The target was coenzyme PQQ synthesis protein D (PqqD) from Paludibacterium.

Target sequence: MEHDNPLDTVYEVNAKLDYEVDDRRIVTILRKQDHWIQRFARKLKLRIPAYRRTTMDDYASFVFLSIDGKRSVQDIGEVLAAQYGEQANPLFERLLVFLNHIEKSERFIVKKAVPHG

Starting binder sequence: NLSIKDVMVKLIEGAGGIFTKKRIKKILKDLKKFLKKRYKDNKKLYKKFVKIIDQFEEEVLEMLEKGASNEELEEMFYEFKNLLADFEEQNQ

The predicted pose of the binder on its target:
Amino acid sequence: MEHDNPLDTVYEVNAKLDYEVDDRRIVTILRKQDHWIQRFARKLKLRIPAYRRTTMDDYASFVFLSIDGKRSVQDIGEVLAAQYGEQANPLFERLLVFLNHIEKSERFIVKKAVPHG
Amino acid sequence: NLSIKDVMVKLIEGAGGIFTKKRIKKILKDLKKFLKKRYKDNKKLYKKFVKIIDQFEEEVLEMLEKGASNEELEEMFYEFKNLLADFEEQNQ
Repeated sequence: MEHDNPLDTVYEVNAKLDYEVDDRRIVTILRKQDHWIQRFARKLKLRIPAYRRTTMDDYASFVFLSIDGKRSVQDIGEVLAAQYGEQANPLFERLLVFLNHIEKSERFIVKKAVPHG
Repeated sequence: NLSIKDVMVKLIEGAGGIFTKKRIKKILKDLKKFLKKRYKDNKKLYKKFVKIIDQFEEEVLEMLEKGASNEELEEMFYEFKNLLADFEEQNQ
């Protein structure tokens, strides 16, 4: 719904996504390359890794680990503010930009279907 | 100063989740236009991008002809986005 408040959105982690969390709670996303893209790259003599590794910084890791299929963006913002205080500002502008990026550009997360209770 | 990834995401989203032959060709044509401007002073690199894009066009149109779903075709575009970004980074 285009008119819904974006702070009410609930995300969940893409079910196909593998990730690691280290002892400092830093997230590294591990994404296996599809078989066809590997063949395509070999045909053109291009170098691509068998796995793509993306290590998130402290803020990104905290936000990613807060996504549980239950918390709305509003809920995530509240825990983010509690953890980082002023360093999270501008709270919802920064959070929404980040969530949109990891949803649309990276496809790490997806919007949960219609929240009905 | 948009990145290749940013441009690709915009172009993919412009298809509206439906990947016809016409829309696929338009995405790839617009991508070539962007790269031509970006690499106007490096024709050798631009030609390498065009070769890669033309081979991808062949692959994705073949998958469309075989009846691949819009979701499968979209996934191919996102994988291709990442490959192009890697290629650009390796060839700066």

All structures and binding outcomes described here came from prediction, and none was measured.

The first candidate, V9Y+E59R+F80Y, was predicted to be severely damaging. In the parent, the starting binder, V9 lay at the edge of target K104 and S105, E59 only grazed target K43, and F80 rested against target F40. The candidate could not be placed reliably on the target, so there were no new contacts to interpret, and no single substitution could be blamed.

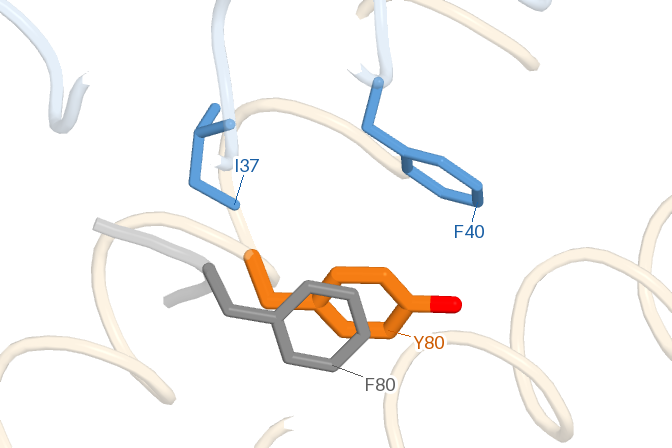
F80Y near target I37 and F40, with the old side chain in gray, the new one in orange and target residues in blue. Here and below, any dashes link polar atoms that lie close in one sampled model; the text follows the consensus of the predictions, so the two can differ.

With K5Y, predicted affinity was lower. Binder K5 had made only marginal contact with target E106, whereas the tyrosine hydrogen-bonded to E106 and to the backbone of target S105, against which it also lay. These added contacts did not explain the decline, and the starting binder remained the parent.

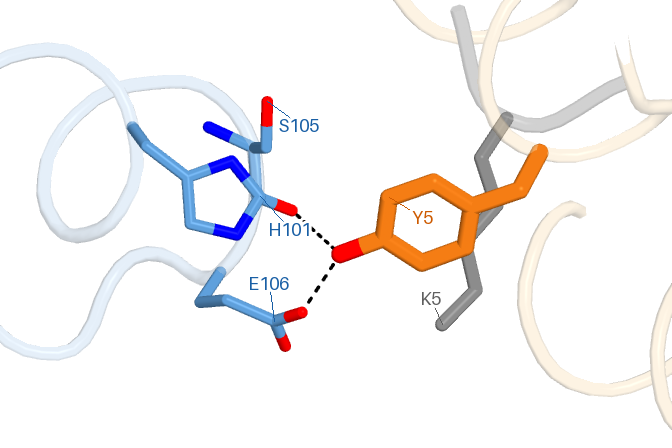
K5Y with target H101, S105 and E106.

Y78D+E79A was predicted to be tolerated, with no gain to carry forward. Binder position 78 lost its hydrogen bond to the backbone of target K104 but still lay against R107, and A79 touched target W36 as well as I37. Binder E74 and E75 lost their salt bridges to R107, while E59 formed one with target K43. The losses and gains may have roughly cancelled.

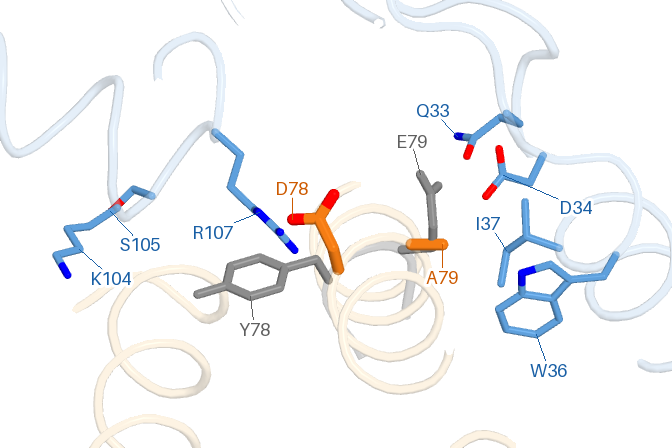
Y78D+E79A with target D34, W36, I37, K104 and R107.

E13R+L83F had higher predicted affinity and became the parent. Binder L83 had sat in a hydrophobic patch formed by target I37, F40, A41, L46 and I48. Phenylalanine kept those neighbors and also reached L44, suggesting that the larger ring filled the patch better. Binder R13 lay against target K104, which E13 had only brushed, although this brought two positive charges close together. The ring seemed the likelier source of the gain, but the substitutions were not tested separately.

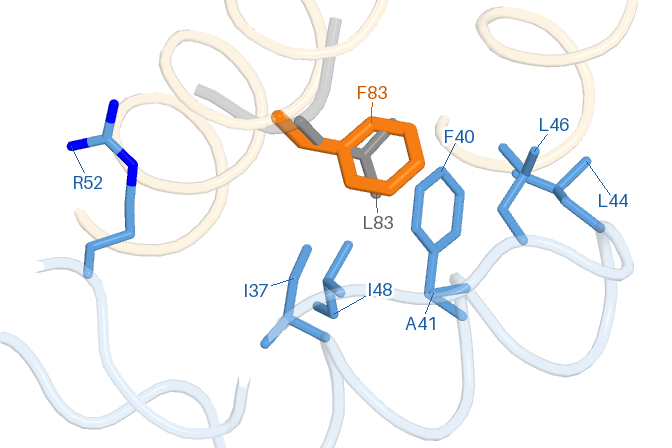
L83F among target I37, F40, A41, L44, L46 and I48.

K81R was predicted to be damaging and was not kept. Like the lysine, binder R81 hydrogen-bonded to the backbone of target S105, and it added a bond to that serine's side chain and a salt bridge to E106. Arginine's broad guanidinium group suits this kind of bonding, so the contacts left the result unexplained.

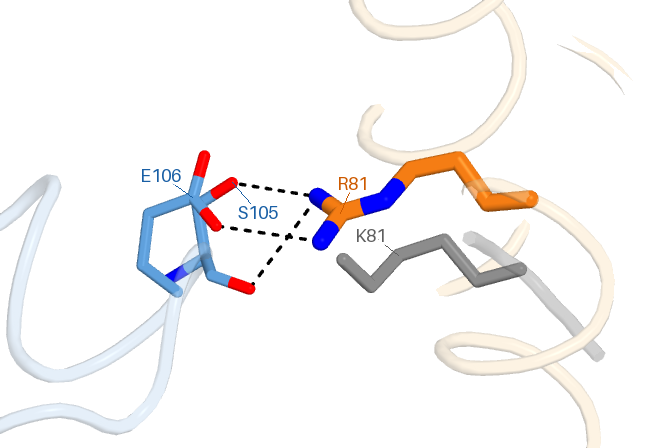
K81R with target S105 and E106.

Predicted affinity also fell with K5N+V9Q. In this parent, binder K5 formed a salt bridge with target E106, despite lying near the positive target R52. The shorter, neutral asparagine hardly reached S105 or E106. Binder Q9 kept the valine's contact with S105 and extended to target K104. Losing the salt bridge was a plausible cost, though the glutamine could have contributed.

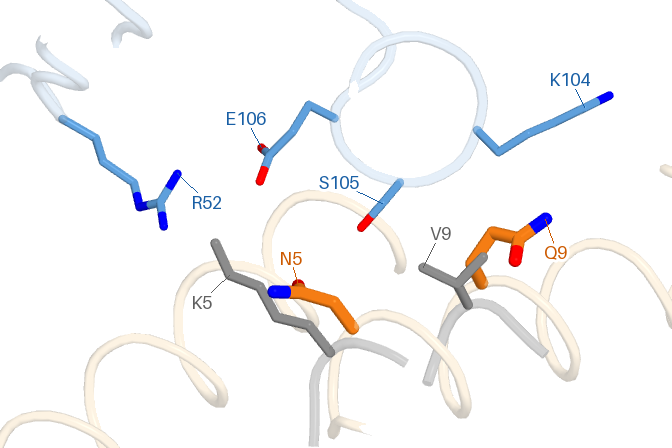
K5N+V9Q with target R52, K104, S105 and E106.

K5Y+E79Q+K81R was predicted to be advantageous, and all three substitutions passed into the new parent. Binder Y5 replaced the lysine's salt bridge with hydrogen bonds and close contact to target H101 and E106, while R81 formed a salt bridge to E106 and kept the S105 backbone bond. Binder E79 had simply touched target W36, but Q79 hydrogen-bonded to both W36 and D34. A neutral amide should sit more comfortably beside an aspartate than a carboxylate does.

K5Y and K81R had each lowered predicted affinity alone, the former in an earlier parent. Either E79Q outweighed them or the substitutions worked better together, perhaps because R81 took over the charge pairing that K5 gave up.

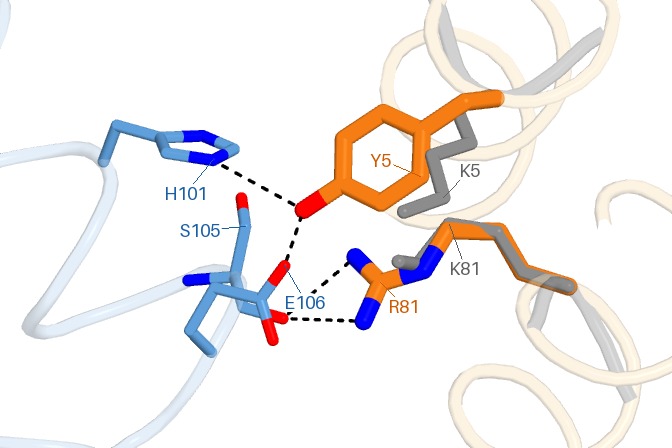
K5Y and K81R with target H101, S105 and E106, the old binder superimposed on the new pose.

R81M+F83L lowered predicted affinity sharply. Methionine could not reproduce the polar bonds of binder R81 to target S105 and E106, and it made no lasting contact. Binder Y5 also lost its hydrogen bond to E106 and its packing against H101. Leucine at 83 touched the same target residues as the phenylalanine had in this parent, but with less bulk. The candidate had probably weakened both the polar and the hydrophobic parts of the interface.

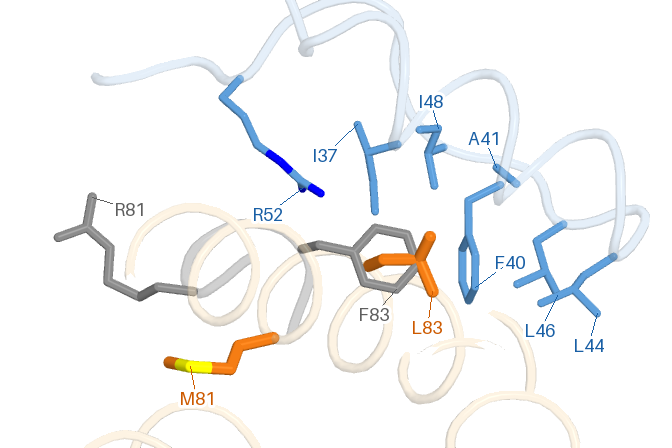
R81M+F83L with target I37, F40, A41, L46, I48 and R52.

N82D left predicted affinity essentially unchanged and was not adopted. Binder N82 had rested against target R52, and the aspartate added salt bridges to R52 and R31. Elsewhere, binder E74 lost its bridge to target R107. That loss, or the cost of stripping water from charged groups, may have offset the new pairing.

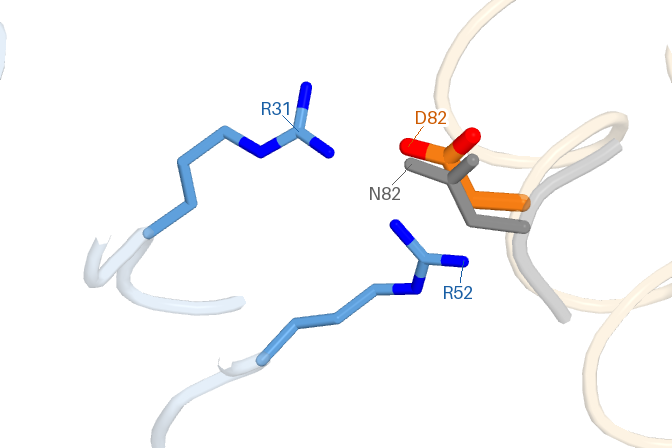
N82D with target R31 and R52.

F80Y, now tried alone, was predicted to be damaging. Either ring at binder position 80 lay against target F40, while binder K51 lost contact with target L44. The added hydroxyl gained no hydrogen bond to the target and may have been poorly suited to these nonpolar surroundings. This hinted that it had contributed to the first candidate's decline.

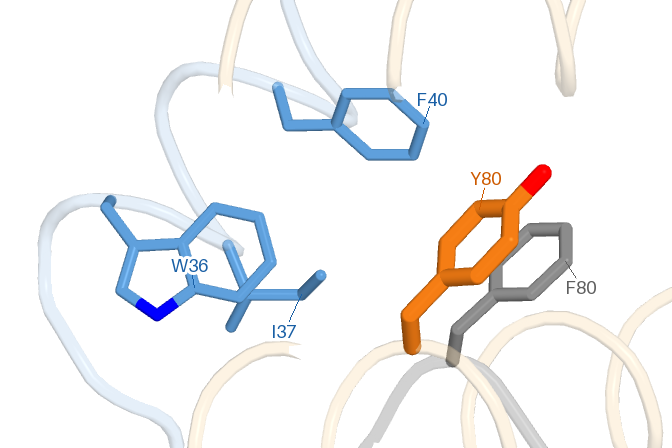
F80Y with target W36, I37 and F40.

For E74D, predicted affinity was much lower. The salt bridge from binder position 74 to target R107 survived, but binder Q79 lost its hydrogen bonds to target D34 and W36. Aspartate is one methylene shorter than glutamate, so holding R107 may have pulled the binder's fourth helix out of place. Aspartate is also less favorable within a helix. A very conservative substitution had altered contacts well away from its own site.

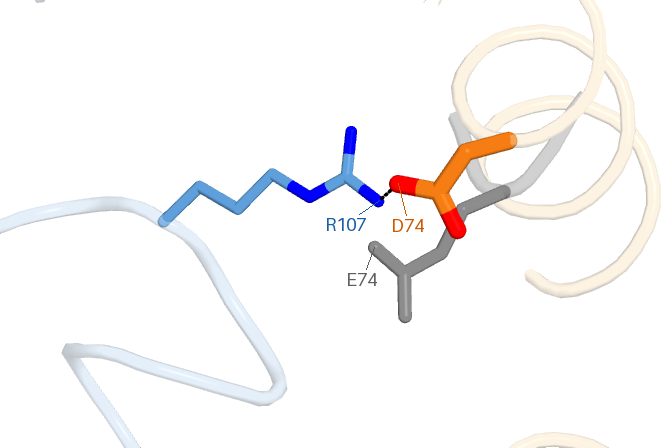
E74D with target R107.

Y5F+E71N was predicted to be neutral, and the parent stayed as it was. Binder F5 could not make the tyrosine's hydrogen bonds, yet its ring still lay against target H101 and E106 and also touched S105. Binder E71 had been only a distant neighbor of target R107, and N71 made no persistent contact. The ring at position 5 therefore appeared to matter more than its hydroxyl.

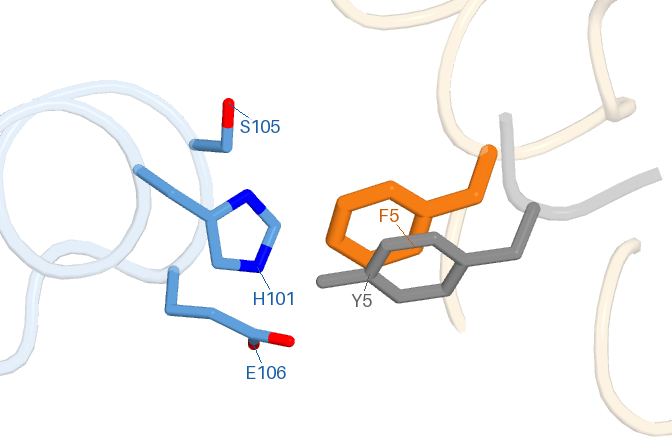
Y5F with target H101, S105 and E106.

Q79K+N82H+D86Y brought a large drop in predicted affinity. Binder K79 exchanged the glutamine's hydrogen bonds to target D34 and W36 for a salt bridge to D34, and H82 touched target I37 as well as R52. Binder Y86 gave up the aspartate's salt bridge to R52 and lay against target I48 and P49. The bridge from binder E75 to target R107 also disappeared. The added bulk apparently did not make up for the lost polar bonds, but the harm could not be traced to one position.

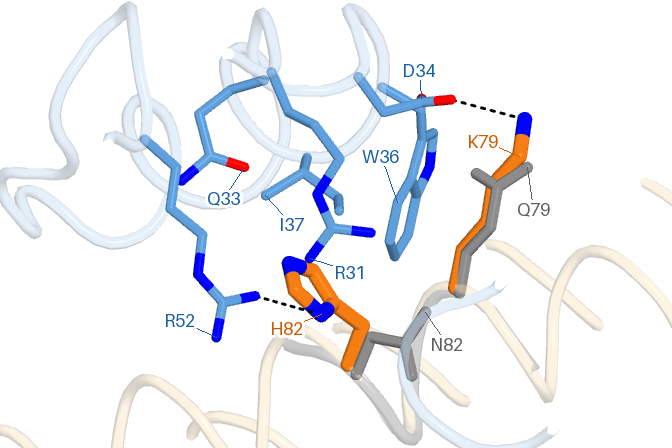
Q79K and N82H with target D34, W36, I37 and R52, the old binder superimposed on the new pose.

E75D+F83L was predicted to be damaging. Binder D75 kept the salt bridge to target R107 but came close to the like-charged target D34. Leucine at 83 still touched target I37, F40 and L46, while losing A41 and I48. Both repulsion and poorer filling of the patch could explain the result. Each candidate that restored this leucine had now fared worse, although always alongside another substitution.

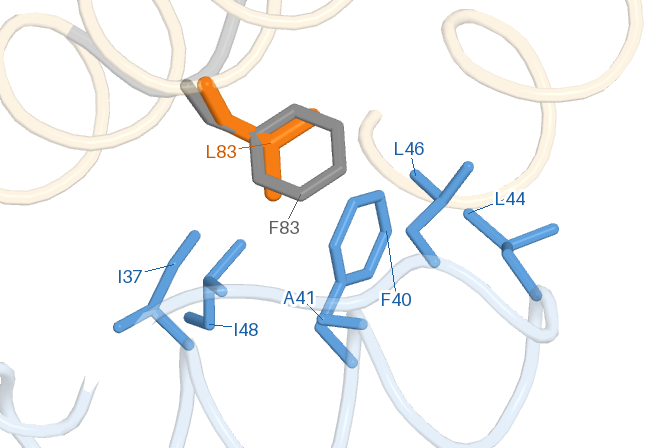
F83L among target I37, F40, A41, L46 and I48.

With I52L, predicted affinity again declined. The isoleucine, on the binder's third helix, had touched target F40 and L44, but leucine retained only L44. Binder Q79 also lost target W36, and binder F87 lost target L46. Since the two side chains are isomers, the position of the branch probably determined how well they fitted against F40.

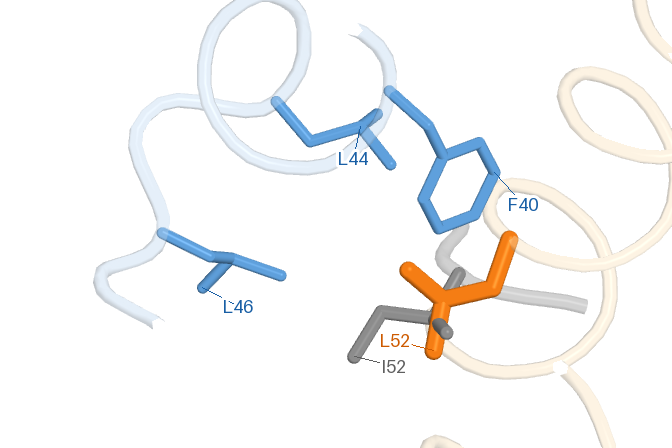
I52L with target F40, L44 and L46.

Y5A+E74L gave lower predicted affinity than the parent. Alanine at binder position 5 abandoned the ring's contacts with target H101 and E106, and L74 lost the salt bridge to R107, which it scarcely reached. Binder Q79 lost its hydrogen bond to target W36. Either substitution could have been responsible. The decline was smaller than with E74D, suggesting that an ill-fitting salt bridge might cost more than an absent one.

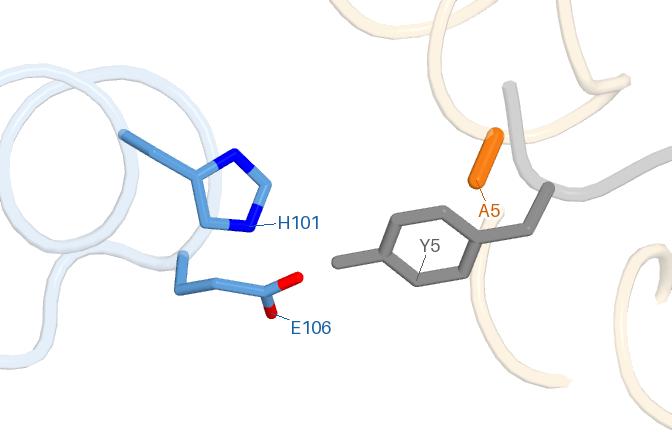
Y5A with target H101 and E106.

Y78F was predicted to be advantageous and was kept. In the parent, binder Y78 lay against target S105 and no longer made the K104 backbone hydrogen bond seen at the start. The phenylalanine lay against target R107 instead. Removing a hydroxyl that had no bonding partner on the target may have let the ring settle beside the arginine, whose flat guanidinium group and aliphatic stem both suit aromatic neighbors.

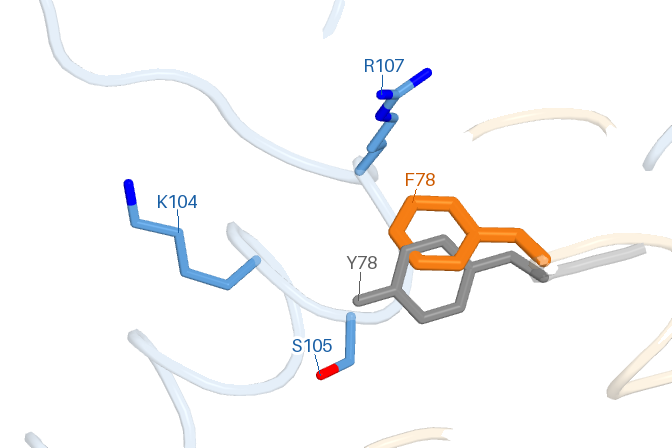
Y78F with target K104, S105 and R107.

That candidate was the best design overall. It carried K5Y+E13R+Y78F+E79Q+K81R+L83F, its interface was modelled with confidence, and its predicted affinity was far higher than that of the starting binder.

Final binder sequence: NLSIYDVMVKLIRGAGGIFTKKRIKKILKDLKKFLKKRYKDNKKLYKKFVKIIDQFEEEVLEMLEKGASNEELEEMFFQFRNFLADFEEQNQ

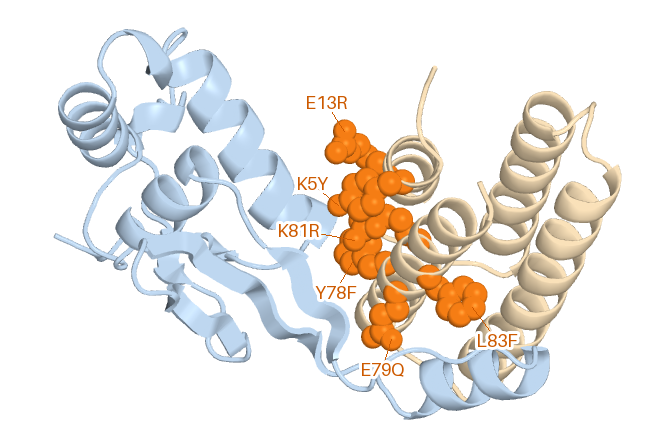
The final complex, with the target in pale blue, the binder in pale orange and the side chains that differ from the start as orange spheres.

Taken together, the predictions favored a closely fitted hydrophobic core against target W36, I37, F40, A41, L44, L46 and I48. The binder's third and fourth helices supplied it through I52, F56, M76, F80, F83 and F87. The better candidates had phenylalanine rather than leucine at 83, and single substitutions favored isoleucine over leucine at 52 and phenylalanine over tyrosine at both 78 and 80.

Around that core, the predictions favored polar side chains of the right reach. Binder Q79 bonded to target D34 and W36, while R81 and an aromatic ring at position 5 met target H101, S105 and E106, although these three substitutions had helped only as a set. Binder E74 and E75 paired with target R107, with F78 alongside, and binder E59 and D86 paired with target K43 and R52, respectively.

The changes to avoid, by these predictions, were shortening the glutamates facing R107, especially E74, and adding a hydroxyl beside target F40. Candidates that removed the ring at binder position 5, put methionine at 81, or replaced Q79 and D86 together also did poorly, always with other substitutions present. Extra hydrogen bonds or salt bridges alone did not reliably raise predicted affinity, so each substitution had to be judged in its current parent and across the whole interface.